User: An exposed tyrosine juts from a helix of this Dothideomycetes acylphosphatase, facing a 78-residue minibinder.

The target is: MTSKRISYTVKGEVQGVSFRYYTCKEARKVGVTGFVTNASDGTVQGEAQGDENAIEDFLHYLHKGPSAASVTGVEQSDMATKADENGFSQK

The starting binder is: ESRQERYARRFIKQIKDLIKNADELSKEDVELLLDNIPDEEDFAKSLIEVGKLSKKNKKDLKKNIKKLKKVLKAIIAQ

Modelled complex:
Amino acid sequence: MTSKRISYTVKGEVQGVSFRYYTCKEARKVGVTGFVTNASDGTVQGEAQGDENAIEDFLHYLHKGPSAASVTGVEQSDMATKADENGFSQK
Amino acid sequence: ESRQERYARRFIKQIKDLIKNADELSKEDVELLLDNIPDEEDFAKSLIEVGKLSKKNKKDLKKNIKKLKKVLKAIIAQ
Repeated sequence: MTSKRISYTVKGEVQGVSFRYYTCKEARKVGVTGFVTNASDGTVQGEAQGDENAIEDFLHYLHKGPSAASVTGVEQSDMATKADENGFSQK
Repeated sequence: ESRQERYARRFIKQIKDLIKNADELSKEDVELLLDNIPDEEDFAKSLIEVGKLSKKNKKDLKKNIKKLKKVLKAIIAQ
């Protein structure tokens, strides 16, 4: 088992539709830690850490978003894992 | 119909669905949603100012965010 950490950027009409709330719920459901935030450029951004399957499930969710969102793309990059991170937060 | 108008309608529908299903929200859900309210209000103001929304959608957006906030606060107060 190996943990992996990603940074992500969700593009589209993605702010204002409870995107962060639903993202936090999904992260907790699939078992990833990290955070989600609204960026000043209109995107939703954050970091997520977990096993590969959990990260894949989380990314699959981000490509859909909540029904009110219109996601046009998700960009991701690998990054160093963090020790002792708990939970998934809204920032 | 403009992109901003469609966006506003989806936003309004999402809020209405949360209100409709409020009885199913856990305390944790309510806390997460309340934490988001200031940013949701700010985005709604921006959409109203920039989006040139119809009078109906402006009114509905303002009304439903206010109602969601009230419903969520009432749940926490229990």

How do they meet?

Reply: That tyrosine, target Y21, lies against the binder's second helix, as does target R20. The first helix reaches target E13, V17 and A68. All structures here are modeled, so every binding effect is a prediction, not a measurement. Each mutant is compared with the baseline, the best binder so far.

User: Would ordering N36→R with F43→Q give me a better binder?

Reply: No, a far worse one is predicted, with no reliable placement. Binder N36 hydrogen-bonds to target R20 and Q90, and F43 covers target Q15 and G16. Arginine may repel R20, while glutamine gives up a hydrophobic surface.

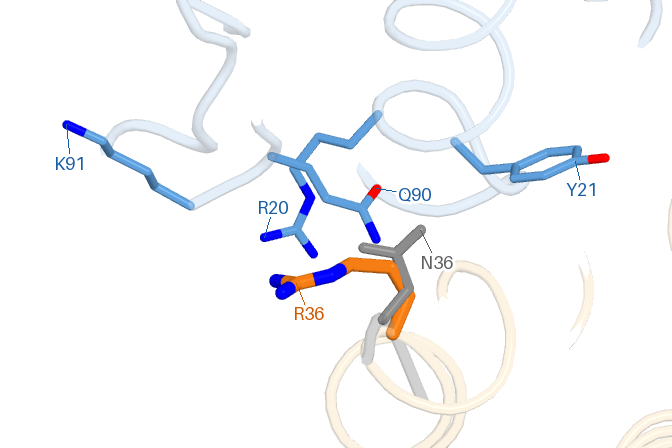
N36→R near target R20, Y21 and Q90, with the old side chain gray, the new orange and the target blue. Each close-up shows one of several predicted models, with close polar atoms joined by dashes; some don't hold up in repeat predictions, and the text doesn't count them.

User: Would R3→H with Y7→H compromise the binder's hold?

Reply: Yes, the modeled hold weakens. Binder position 3 only grazes target E13 either way. At 7, the smaller ring keeps tyrosine's contact with E13 and bond to the target's Q15 backbone, but loses V17 and the V14 backbone bond.

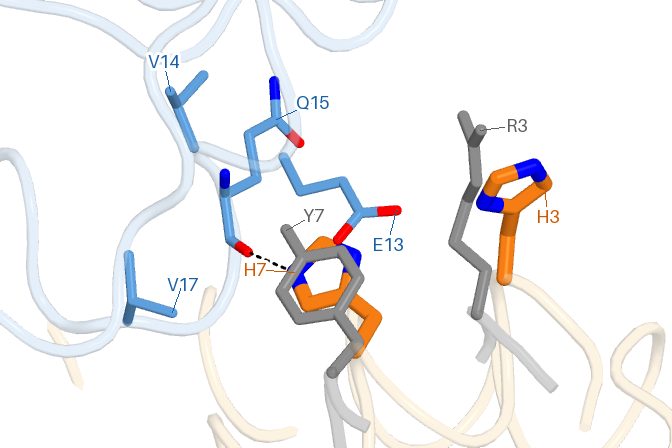
R3→H and Y7→H beside target E13, V14, Q15 and V17.

User: Does the mutant with R10→K, L32→M and L33→M lose or gain affinity?

Reply: It loses much of its predicted affinity. Both methionines still touch target Y21, though M32 misses target R28. Lysine, lacking arginine's broad bonding group, drops the salt bridge to target E13 and the bond to A68's backbone.

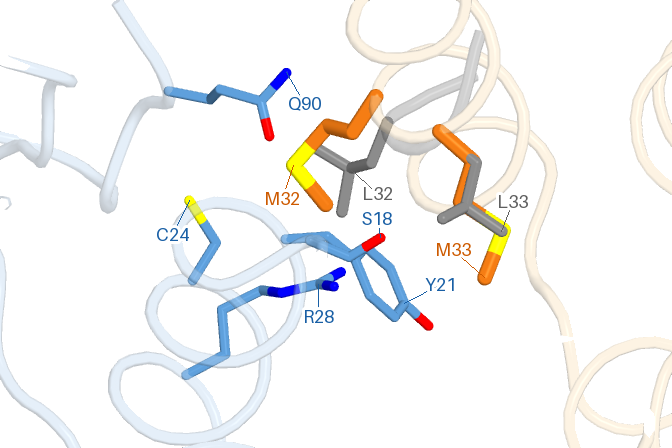
L32→M and L33→M near target Y21, C24, R28 and Q90.

User: Would L33→F with F43→Q be a better binder to order?

Reply: No, it is predicted to be far worse. Binder F33 keeps target Y21 and adds S18, but Q43 leaves target Q15 and scarcely reaches G16. Binder Y7 also trades away its V14 and Q15 backbone bonds for one to G16, suggesting a disturbed fit along that target loop.

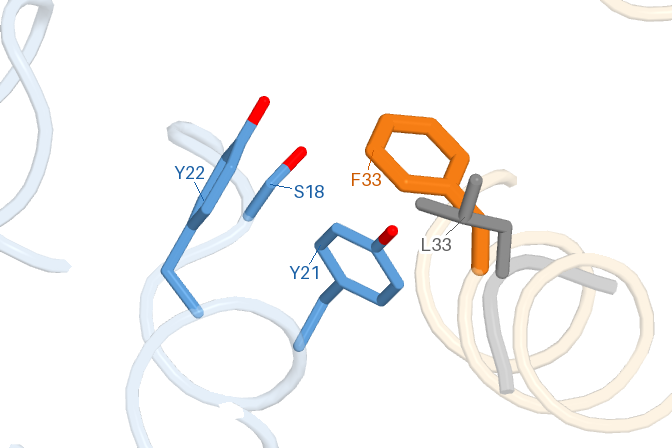
L33→F beside target S18, Y21 and Y22.

User: Would R3→N, Q14→Y and E40→M loosen the hold?

Reply: Yes, severely in the prediction, which finds no convincing complex. Binder Q14 bonds to the target's V17 backbone and E40 to its S18 backbone. A bulky ring and a nonpolar methionine may be poor substitutes; R3 has little contact to lose.

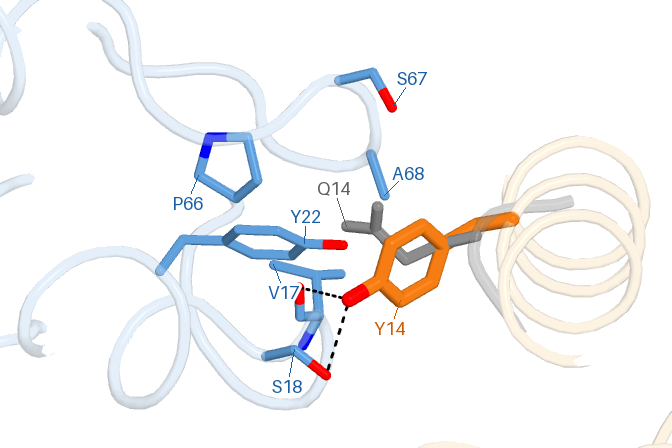
Q14→Y among target V17, Y22, S67 and A68.

User: Do D29→E, L32→M and D35→S lose or gain affinity?

Reply: Predicted affinity falls sharply. Binder S35 preserves the bond to target Q90, but the longer E29 loses aspartate's hydrogen bond to target Y21 and salt bridge to K25. M32 gives up target R28 and its own backbone bond to Q90.

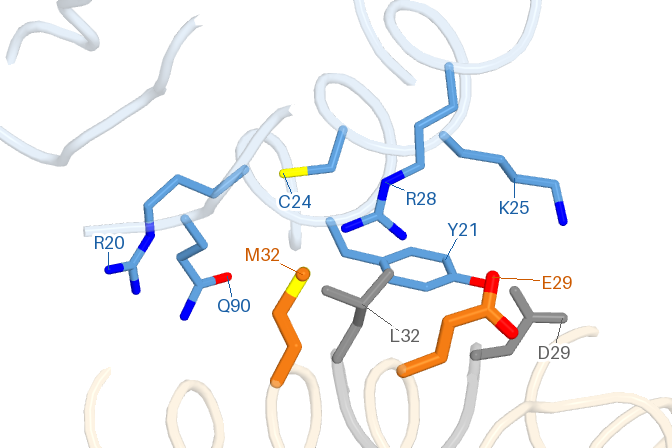
D29→E and L32→M near target Y21, K25, R28 and Q90.

User: Should I order Q14→M with L33→F for a better binder?

Reply: No, expect a far worse one, without a dependable binding position. Methionine cannot replace binder Q14's hydrogen bond to target V17, and phenylalanine adds bulk beside target Y21. Either could be responsible.

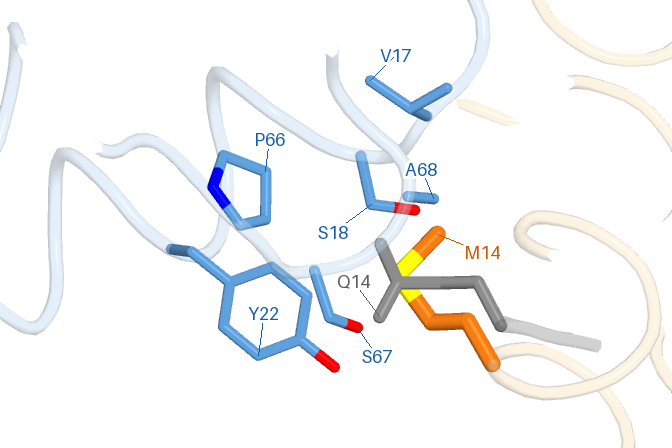
Q14→M near target V17, Y22 and A68.

User: Would Y7→L with L32→R weaken the grip?

Reply: Yes, greatly; the modeled binder finds no trustworthy fit. Leucine cannot make binder Y7's bonds to the target backbone. Arginine at 32 brings positive charge beside target R28, where leucine nestles against Y21 and C24, so repulsion is plausible.

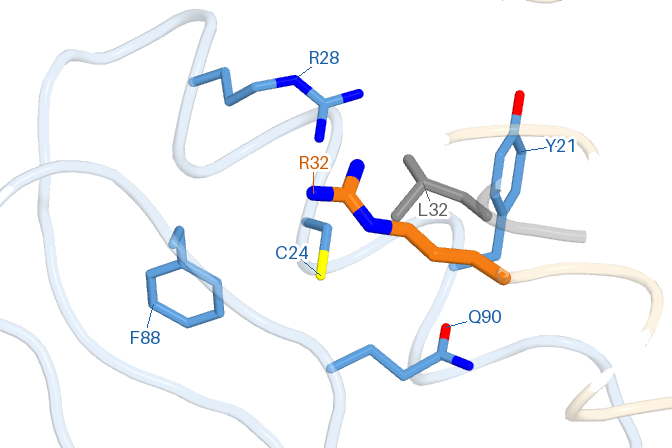
L32→R facing target Y21, C24, R28 and Q90.

User: Is affinity lost or gained with L25→I and E28→L?

Reply: A large loss is predicted. Binder position 25 gives up its faint touch on target Y21, and uncharged L28 cannot keep the salt bridge to target R28. Far away, binder Y7 loses target E13 and rearranges its backbone bonds, which these local contacts do not explain.

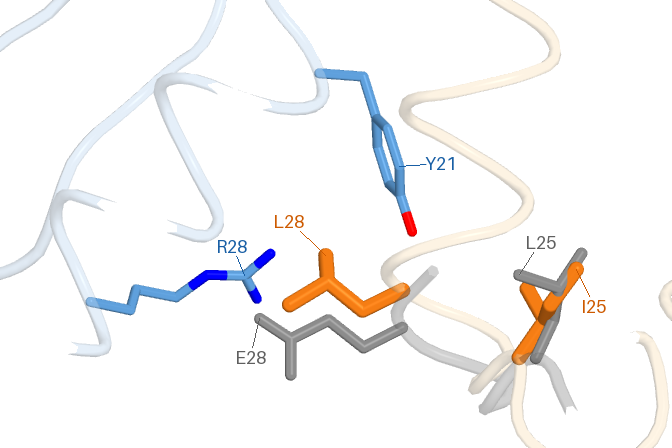
L25→I and E28→L near target Y21 and R28.

User: Would ordering Y7→F with E28→D improve on the baseline?

Reply: No, the predicted binder is worse. F7 still rests against target E13 and V17 but, lacking a hydroxyl, loses the V14 and Q15 backbone bonds. The shorter D28 falls short of target R28, and binder R10 loses its salt bridge to E13.

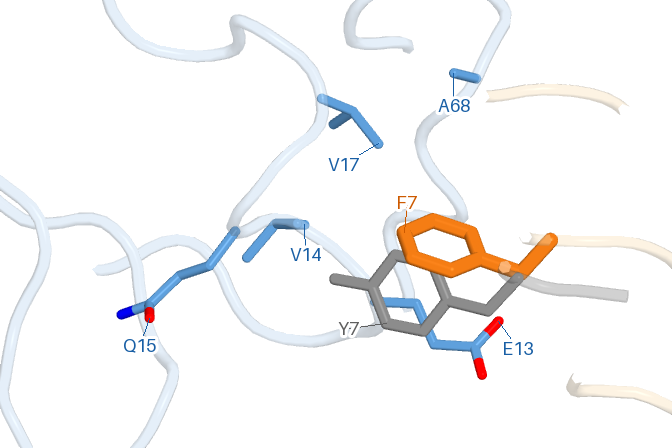
Y7→F beside target E13, V14, Q15 and V17.

User: Would E28→G with L32→V compromise the hold?

Reply: Yes, heavily, according to the model. Glycine removes the bridge to target R28. Valine keeps only target Y21, apparently too short to reach C24, R28 and Q90 as leucine does. Binder D29 also loses its bond to Y21.

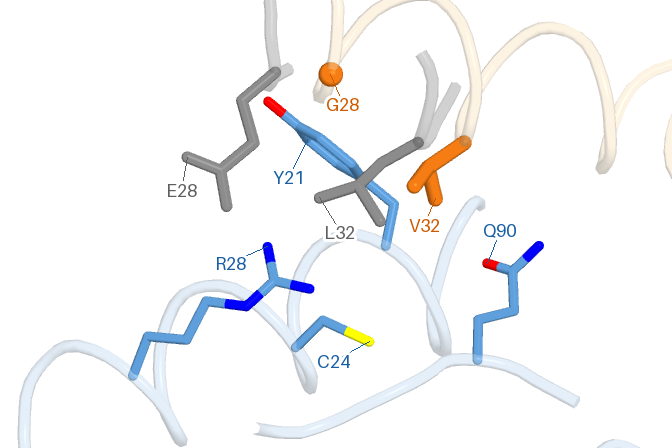
E28→G and L32→V near target Y21, C24, R28 and Q90.

User: Do Y7→R, E28→D and F43→L lose or gain affinity?

Reply: They gain predicted affinity, and this mutant becomes the baseline. Binder R7 trades tyrosine's backbone bonds for a salt bridge to target E13, as R10 loses its own. L43 keeps target G16, and binder Q14 adds bonds to target S67. D28 again misses target R28, so that bridge looks dispensable. The new charge pairing may help, but no change is isolated.

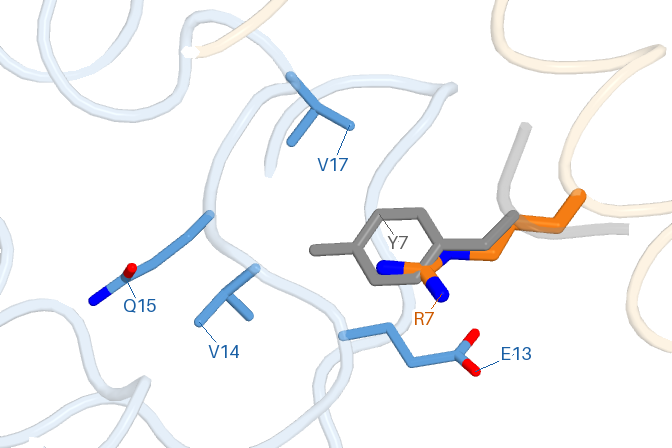
Y7→R near target E13, V14, Q15 and V17.

User: Would ordering F11→L with D39→E give me a better binder than that?

Reply: Yes, a better one is predicted, and both changes carry into the baseline. Binder L11 retains target A68 but releases V17. E39 keeps aspartate's links to target R20 and N38, and its extra length reaches G16. Binder D35's backbone gains a bond to R20 as N36 loses one. The added reach may matter, though the changes share the credit.

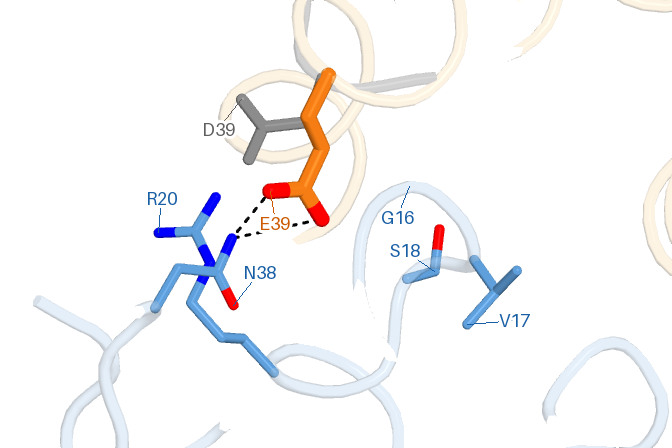
D39→E beside target G16, R20 and N38.

User: Would R7→Y with N36→D weaken the hold?

Reply: Yes, a weaker hold is expected. Tyrosine regains target V17 and the Q15 backbone bond but sacrifices the E13 salt bridge. Binder D36 forms a bridge to target R20 yet loses Q90, and D35's backbone bond to R20 disappears. With binder D35 and E39 already there, another acid may be surplus.

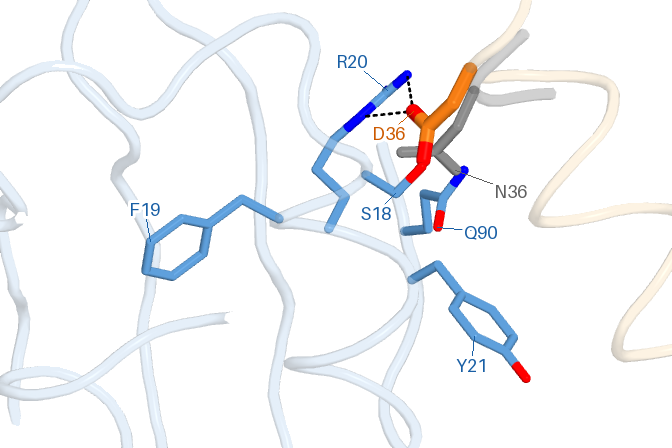
N36→D near target S18, R20 and Q90.

User: Does combining R10→H, N36→D and E39→D lose or gain affinity?

Reply: It loses a great deal of predicted affinity, and the binder shifts. H10 adds target S67 to A68, and D36 engages target R20 and N38, but the shortened D39 loses steady contact altogether. Binder Q14 also loses its bond to the target's S67 backbone.

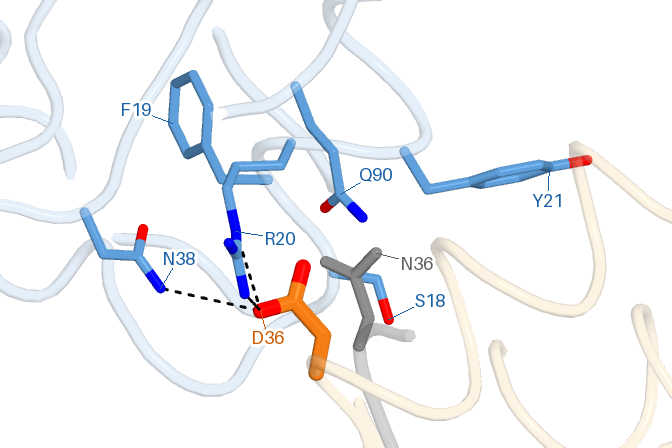
N36→D beside target S18, R20, N38 and Q90.

User: Would L25→V, L33→F and L43→V be a better order?

Reply: No, the prediction is far worse. Binder V25 still skims target Y21, V43 keeps target G16, and F33 adds target S18, none of which explains the drop. Binder D35 does lose its links to target R20, perhaps because the larger ring nudges the helix.

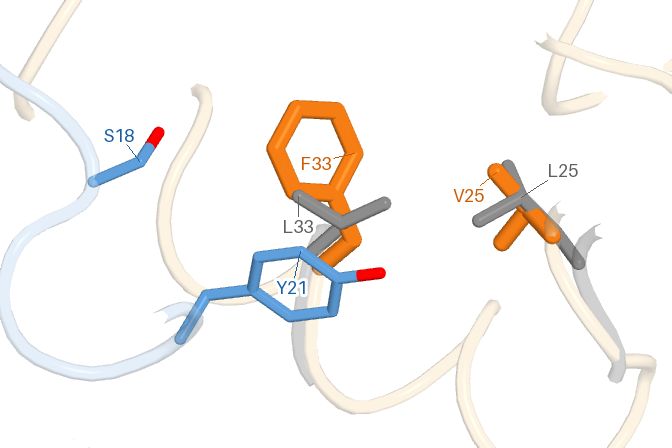
L25→V and L33→F near target S18 and Y21.

User: Would R3→Q, Q14→F and L18→I compromise the hold?

Reply: Yes, the computed hold weakens. Binder Q3 loses the salt bridge that R3 makes to target E13 in this baseline, and I18 stays peripheral. F14 spreads across target V17, S18, Y22, P66 and A68 but forfeits glutamine's hydrogen bonds, which extra surface may not repay.

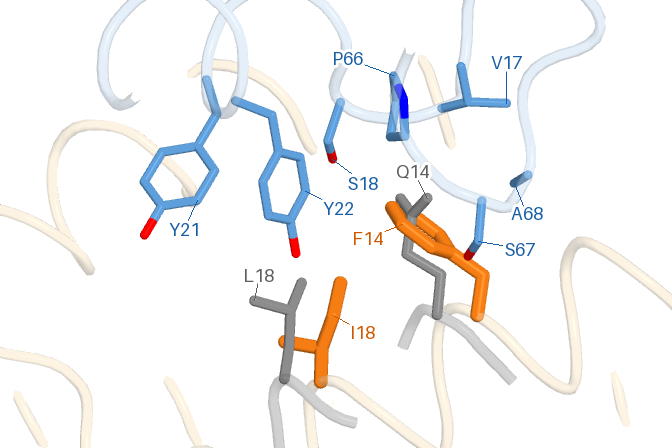
Q14→F and L18→I near target V17, Y22, S67 and A68.

User: Which binder is best overall?

Reply: The one carrying Y7→R, F11→L, E28→D, D39→E and F43→L. It is predicted to bind far better than the start, with a confidently modeled interface.

Its sequence is: ESRQERRARRLIKQIKDLIKNADELSKDDVELLLDNIPEEEDLAKSLIEVGKLSKKNKKDLKKNIKKLKKVLKAIIAQ

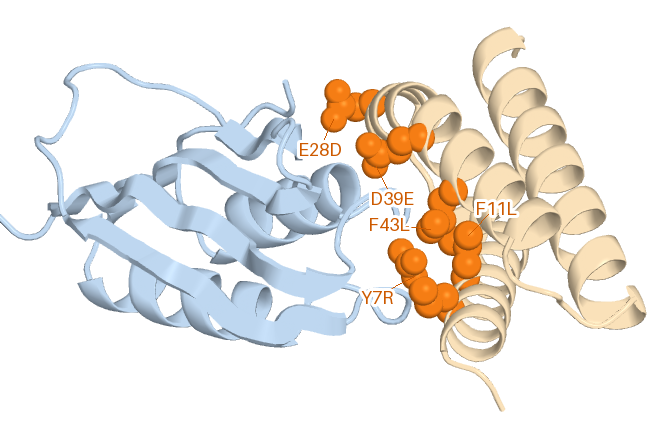
The final complex, with the target pale blue, the binder pale orange and the changed side chains as orange spheres.

User: What does this target want from a binder?

Reply: The predictions favor matching charges around a modest hydrophobic patch, though every mutant combines changes, so single preferences are inferred. On the first helix, they favor arginines at binder 3 and 7 for target E13, R10 and L11 against target A68, and glutamine at 14 to bond with the target's V17, S67 and A68 backbone.

On the second, they favor leucines at 32 and 33 against target Y21, D29 for target K25, and leucine at 43 over target G16. Target R20 suits D35 and the longer E39, with neutral N36 between them reaching target Q90 and E40 bonding to target S18. The bridge to target R28 appears optional.

They disfavor mutants with arginine at binder 32 or 36, near the target's own arginines, aspartate at 36, phenylalanine at 33, glutamine at 43, or an aromatic or methionine at 14.